The surface this binder covers is a patch of strands and loops near the C-terminus of the transcription termination/antitermination protein NusG. Two phenylalanines, a proline and several aliphatic side chains make it largely hydrophobic, with aspartates and an arginine close by. A 75-residue minibinder lays its second and third helices across it. All structures and binding effects described here are computed predictions, not laboratory measurements.

Target sequence: MKRWYLVRVRSGAEKRIAKIIQEEAAARNLVGKIETIFIPHRIVTVFTDKGKSQTSKKLFPGYVALYMELDDKVREMLNSIRGILYTPGRGREPYPLSDEEANRLLEFKKAEEERVVEVPFQKGDTLRIVDGPFVDFTGVVEEVYPEKGRVKLLVTILGRQTPVELSFHQVEPL

Starting binder: GPRAQLEALADYLVEVARVEGGLSDEDTRLLREEMKDIVEGALKRVHSEADLQTSKRDMREFAQFVIRQAQLERQ

A model of the two together, with the target as the first chain:
């Protein structure tokens, strides 16, 4: 049965250790046991004993979250990874999350994923177009459609303000 | 080379947009100048054959957009 676990790593090594875990799981035929590797680097205090909730802008350095089935083979793999830190009283054993802790982690994971779709611009901002047929043009935001991941810009084309609807990844702030 | 190909495409697309879009002489001149800027921008981004084909597709789509806008303005 799969559960959420936390593995402690040195702050700043989260991506490297997550990649090593993925590679070692593949090498040992354990990919079916490790479903998700998530780095909650934007949440600094989510897992305090006091249950404090923090905004998604906070960093949570030093942890990698794993949704996995923890058996002896997975445990052996994790113990072989030098970047996983020893914790007094627990060693290198992954910390199993309670249902409440897992739910809070999933809420932060959802907020982080949604934040990637939400860019910091609004009506009146000037954006540059970086992909598609209007590349290198600039335009002023007329409307933002966050649910669709799209934005309507007013772009000057042949001397006229022309509405152009683009995806968020096709634009960047000027 | 890439410059010659993109410049030839730009000249062709300006003419297609002029005829199919019924562009005024002023709008045709503006489009020609815009296409020059588009070609120069594309040349800075082209590092492979795939980049070149992407630039060509983008230029064609831009011209089609101009044609469509011009046709709507006449209605």
């Amino acid at each position: 049965m799969k559960r959420w676990y936390l593995v402690r790593v040195r702050s700043g090594a989260e991506k490297r250790i997550a990649k090593i875990i993925q590679e070692e799981a593949a090498a040992r035929n354990l990919v079916g046991k490790i479903e998700t590797i998530f780095i909650p680097h934007r949440i600094v205090t989510v897992f305090t004993d006091k249950g404090k909730s923090q905004t998604s802008k906070k960093l949570f350095p030093g942890y990698v979250a794993l949704y996995m089935e923890l058996d002896d083979k997975v445990r052996e793999m994790l113990n072989s990874i030098r970047g996983i830190l020893y914790t007094p009283g627990r060693g290198r054993e992954p910390y199993p999350l309670s249902d409440e802790e897992a739910n809070r982690l999933l809420e932060f994971k959802k907020a982080e994923e949604e934040r990637v779709v939400e860019v910091p611009f609004q009506k009146g901002d000037t954006l540059r177009i970086v992909d598609g047929p209007f590349v290198d043009f600039t335009g002023v935001v007329e409307e933002v459609y966050p649910e669709k991941g799209r934005v309507k810009l007013l772009v000057t084309i042949l001397g006229r303000q022309t509405p152009v609807e683009l995806s968020f990844h096709q634009v960047e702030p000027l | 080379g890439p410059r010659a190909q993109l410049e030839a495409l730009a000249d062709y697309l300006v003419e297609v947009a002029r005829v199919e879009g019924g562009l005024s002489d002023e709008d045709t001149r503006l489009l020609r100048e815009e296409m020059k800027d588009i070609v120069e921008g594309a040349l800075k981004r082209v590092h492979s054959e795939a980049d070149l084909q992407t630039s060509k597709r983008d230029m064609r789509e831009f011209a089609q957009f101009v044609i469509r806008q011009a046709q709507l303005e006449r209605q």

Each mutant is built on the template, meaning the best design so far, which at first is the starting binder. Changes are always in the binder, and residues numbered above 100 always belong to NusG.

Binder Asp27 forms a salt bridge with target Arg160, Gly41 grazes Asp136, Asp58 rests on Gly132 and Pro133, and Phe65 covers Phe134, Ile157 and Thr162. Can a mutant with Asp27→Met, Gly41→Pro, Asp58→Gln and Phe65→Leu out-bind the template?

Result: No, it is predicted to fall far short, with no reliable placement on NusG. Proline may disrupt helix 2 and methionine cannot form the salt bridge, but the four effects cannot be separated.

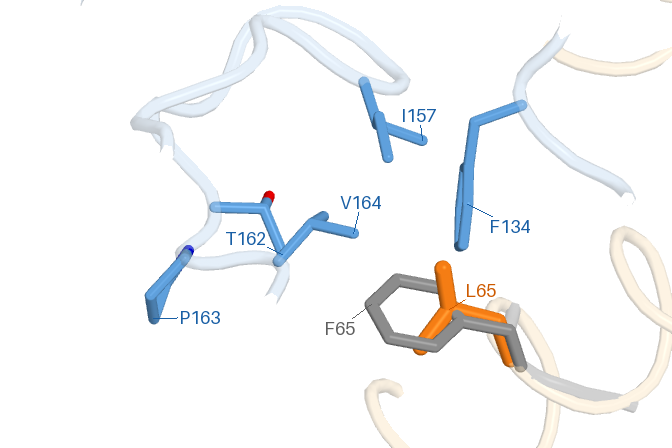
Phe65→Leu overlaid on the template's pose, with the old side chain gray, the new one orange, and target residues including Phe134, Ile157 and Thr162 blue. Only one of the repeated predictions is pictured each time, with dashes for its possible hydrogen bonds; the text counts only contacts that most of the models share.

On helix 2, Leu30 touches target Leu158, while Arg45 lies against Val135 and pairs with Asp136. Would binding be better or worse after Leu30→Ile and Arg45→Lys, together with Asp27→Lys and Phe65→Met?

Result: Much worse, according to the prediction, which finds no convincing complex. Lys27 would put a positive charge beside target Arg160, one plausible cause among several.

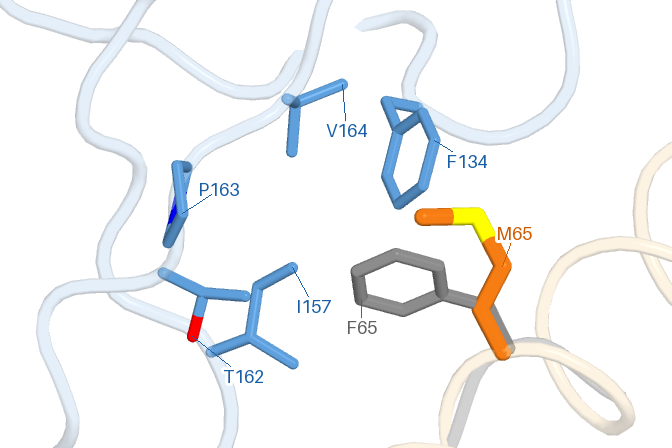
Phe65→Met overlaid on the template's pose, beside target Phe134, Ile157 and Thr162.

How does Arg45→Met alone compare with the template? It removes the charge that pairs with target Asp136 but keeps a long side chain.

Result: It probably underperforms. The modelled binder sits differently, with Met45 against the target's Val44 and Lys57, suggesting that the salt bridge helps hold the original arrangement.

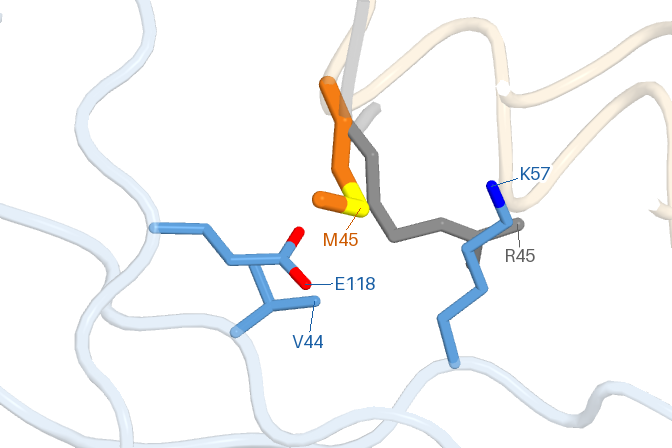
Arg45→Met near target Val44, Lys57 and Glu118, with the template overlaid on the mutant's pose.

On helix 3, Glu61 leans on target Pro133, and Phe62 nestles among Phe134, Phe137 and Ile157. Should Glu61→Val and Phe62→Ile, along with Asp27→Trp, go forward into affinity maturation?

Result: No; they seem to undermine predicted binding severely, leaving the binder's position uncertain. Valine and isoleucine both branch close to the backbone, which helices tend to disfavor, and losing an aromatic ring and a salt bridge may add to the cost.

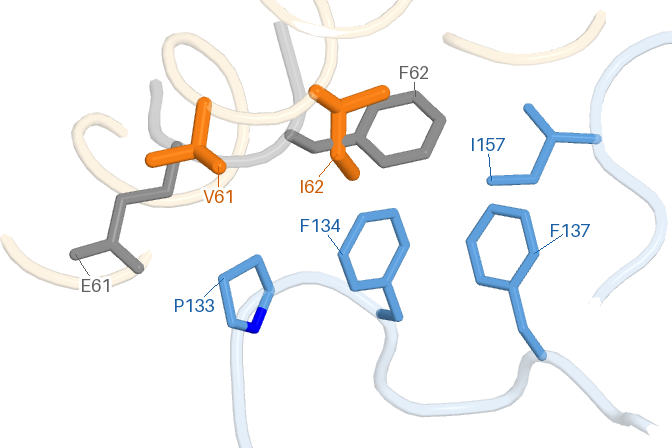
Phe62→Ile and Glu61→Val with target Pro133, Phe134, Phe137 and Ile157.

Binder Leu31 meets target Leu158, and Glu34 lies against Phe137. Where does a mutant with Asp27→Ile, Leu31→Ile and Glu34→Arg land relative to the template?

Result: Far below it in predicted binding, with no trustworthy docking. Helix 2 loses two acidic side chains and gains two isoleucines, so charge and shape could both be involved.

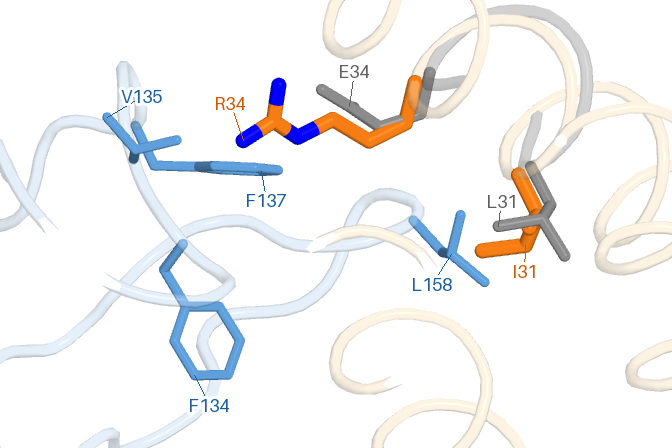
Glu34→Arg and Leu31→Ile overlaid on the template's pose, near target Phe137 and Leu158.

Binder Asp27 and Arg45 each make a salt bridge, while Asp58 sits on the target loop at Gly132 and Pro133. Can Asp27→Glu, Arg45→Gln and Asp58→Leu together beat the template?

Result: No, the mutant is computed to fall far short, and no clear binding mode emerges. Glutamate preserves the charge at 27, whereas glutamine removes it at 45. That loss may matter, as it appears to with Met45.

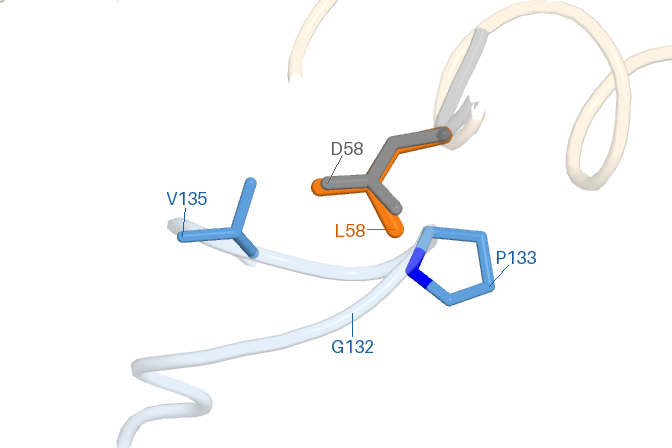
Asp58→Leu overlaid on the template's pose, beside target Gly132, Pro133 and Val135.

Gln69, on helix 3, rests against target Thr162. Would the binder do better or worse after Gln69→Asp?

Result: Far worse, apparently, since this change alone leaves the prediction without a dependable complex. Aspartate is shorter, charged and less comfortable in a helix, so it may both miss the threonine and unsettle the binder.

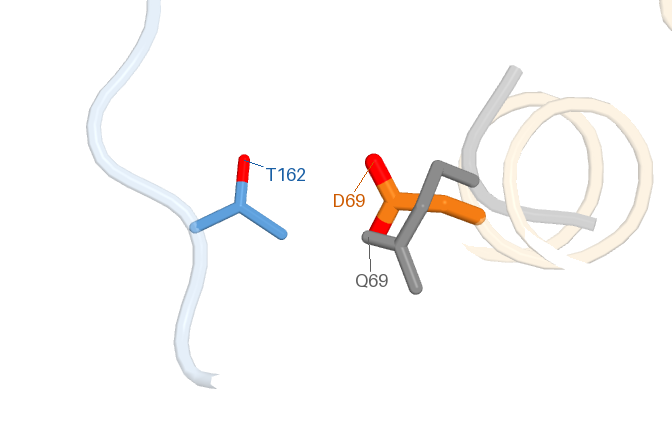
Gln69→Asp beside target Thr162.

The ring of binder Phe65 spans target Phe134, Ile157 and Thr162. How does Phe65→Val measure up against the template?

Result: It is expected to underperform. Val65 keeps only the contact with Phe134, and over on helix 2, Leu30 loses touch with target Leu158. A small side chain seems unable to bridge this patch, and the effect may spread across the interface.

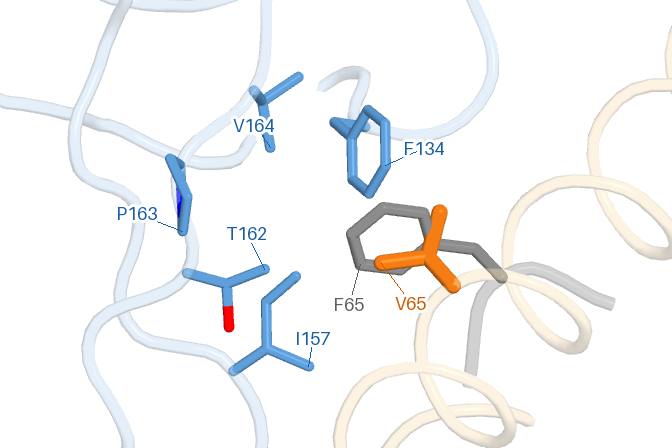
Phe65→Val with target Phe134, Ile157 and Thr162.

Should Leu31→Glu, Arg45→Asn and Asp58→Tyr be carried forward? The old side chains contact target Leu158, the Val135 and Asp136 pair, and the Gly132 and Pro133 pair, respectively.

Result: No; together they sharply weaken predicted binding, and the binder cannot be placed with confidence. A charge beside hydrophobic Leu158 and a lost salt bridge are both plausible costs, though no single change can be blamed.

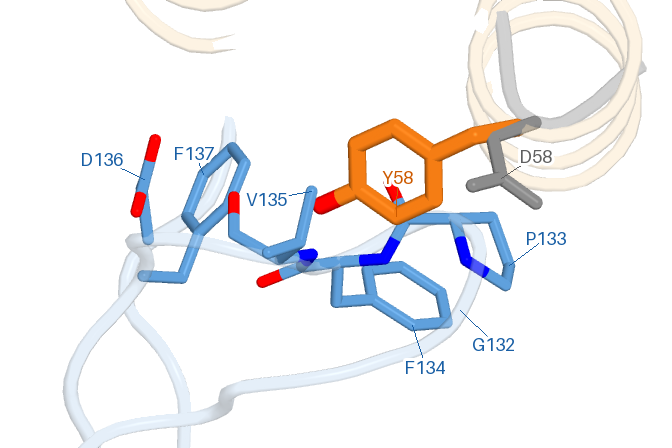
Asp58→Tyr overlaid on the template's pose, along the target stretch from Gly132 to Phe137.

Binder Glu61 lies against the ring of target Pro133. Where does Glu61→Ala land relative to the template?

Result: Far below it, by the prediction. Ala61 still touches Pro133, and alanine generally suits a helix, so the contacts do not explain the drop.

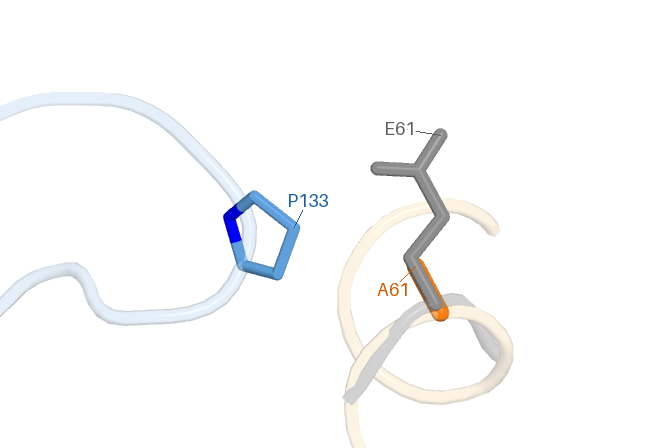
Glu61→Ala beside target Pro133.

Near the end of helix 3, Glu73 lies against target Arg160 and forms a salt bridge with it. Can Glu73→Asp, combined with Glu61→Asp and Phe65→His, out-bind the template?

Result: No, its predicted binding falls short. Asp61 stays on Pro133, but His65 holds Phe134 and Thr162 without Ile157, and Asp73 only brushes Arg160. A smaller, more polar ring and a shorter acid probably lack the reach of the originals.

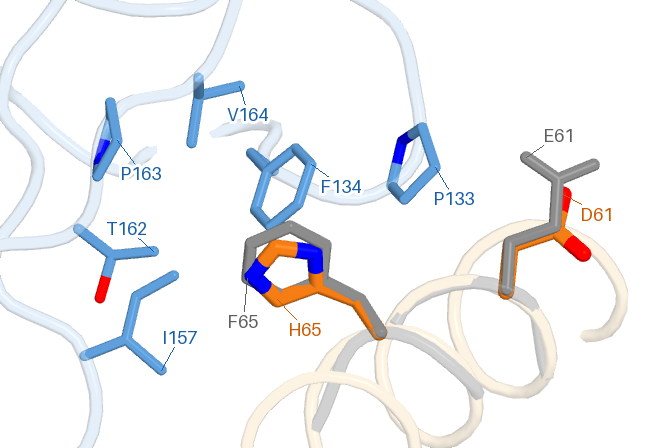
Phe65→His and Glu61→Asp with target Pro133, Phe134, Ile157 and Thr162.

Binder Phe62 and Phe65 share target Phe134 and Ile157. Would binding be better or worse after Phe62→Tyr and Phe65→Trp, plus Asp27→Asn and Glu34→Lys on helix 2?

Result: Much worse in the prediction, with no settled position for the binder. The larger rings may crowd one another, though the missing charge at 27 or the reversed charge at 34 could matter as much.

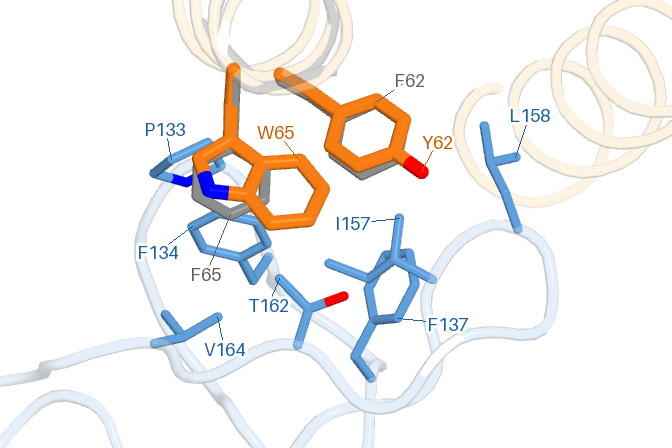
Phe65→Trp and Phe62→Tyr overlaid on the template's pose, near target Phe134, Phe137 and Ile157.

How does Glu61→Arg, which reverses the charge of the side chain resting on target Pro133, compare with the template?

Result: It is predicted to outperform it, and becomes the new template. Arg61 touches the same proline and gains no new partner, so the contacts leave the improvement unexplained. Its longer chain might simply fit the ring better.

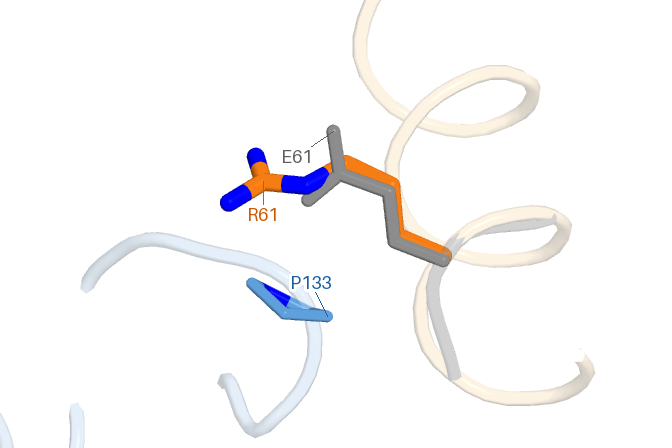
Glu61→Arg beside target Pro133.

In this template, Leu30 touches target Leu158, Asp58 covers Gly132 and Pro133, and Arg61 also meets Pro133. Should Leu30→Met, Asp58→Tyr and Arg61→Glu go into affinity maturation?

Result: Yes; they seem to boost predicted binding, and this mutant becomes the template, with glutamate restored at 61. Met30 and Glu61 keep their positions' partners, while Tyr58 retains the loop contacts and adds a hydrogen bond to target Asp131. That bond is a plausible source of the gain, although tyrosine is never tried alone. Its earlier poor showing may reflect the accompanying changes at 31 and 45.

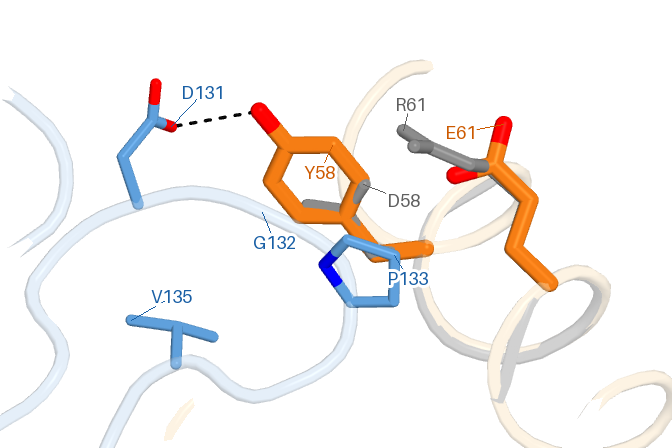
Asp58→Tyr and Arg61→Glu with target Asp131, Gly132 and Pro133.

Binder Phe62 and Phe65 cover the hydrophobic patch around target Phe134, with Gln69 next along the helix on Thr162. Where does a mutant with Phe62→Ile, Phe65→His and Gln69→Leu land?

Result: Far below the template, with no credible predicted complex. Replacing both phenyl rings probably removes too much of the central packing, and leucine's own effect is unknown.

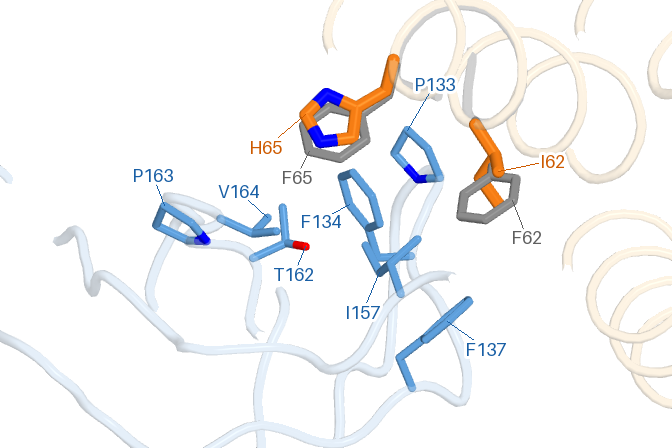
Phe65→His and Phe62→Ile overlaid on the template's pose, near target Phe134, Phe137 and Ile157.

Binder Glu34 lies against target Phe137, whereas Asp11 on helix 1 and Gln71 and Arg74 on helix 3 make no lasting contact with NusG. Can Asp11→Glu, Glu34→Leu, Gln71→Arg and Arg74→Asn together out-bind the template?

Result: Yes, they are predicted to, and all four are kept. Leu34 rests on Phe137, and a nonpolar side chain likely suits that ring better than an acid does. The other three still have no steady target partner, but could contribute indirectly.

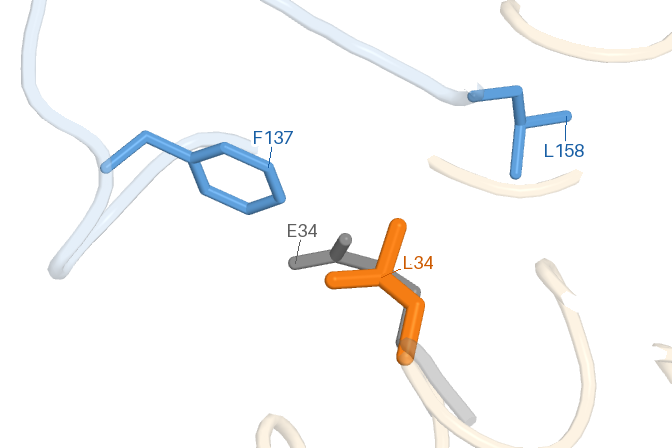
Glu34→Leu with target Phe137 and Leu158.

This mutant is the best design overall, with predicted binding far better than at the start. It carries Asp11→Glu, Leu30→Met, Glu34→Leu, Asp58→Tyr, Gln71→Arg and Arg74→Asn. Its interface is modelled with confidence and also shows binder Ile38 against target Phe137.

Final binder: GPRAQLEALAEYLVEVARVEGGLSDEDTRMLRELMKDIVEGALKRVHSEADLQTSKRYMREFAQFVIRQARLENQ

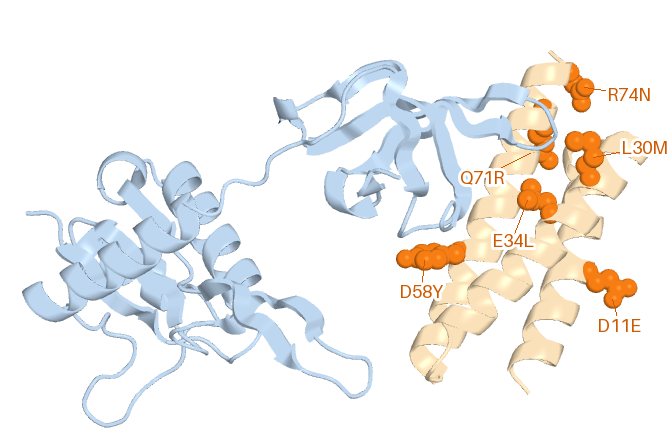
The whole final complex, with NusG pale blue, the binder pale orange, and side chains that differ from the start as orange spheres.

On this face of NusG, the predictions favor a hydrophobic center bordered by well-matched polar groups. Phenylalanines at binder positions 62 and 65 cover target Phe134, Phe137 and Ile157. Helix 2 supports them with nonpolar side chains, Met30 on Leu158, and Leu34 and Ile38 on Phe137. Around that center, the favored design has Asp27 and Glu73 paired with target Arg160, Arg45 paired with Asp136, Tyr58 hydrogen-bonded to Asp131, and Gln69 on Thr162. At position 61, a long side chain such as glutamate or arginine suits Pro133.

The clearest things to avoid come from single changes: methionine at 45, alanine at 61, valine at 65 and aspartate at 69 each weaken predicted binding. Every mutant that replaces Asp27, Leu31 or Phe62, or puts proline in helix 2, also fares far worse, although always alongside other changes. The predictions favor keeping the aromatic pair and the salt bridges intact while refining the side chains around them.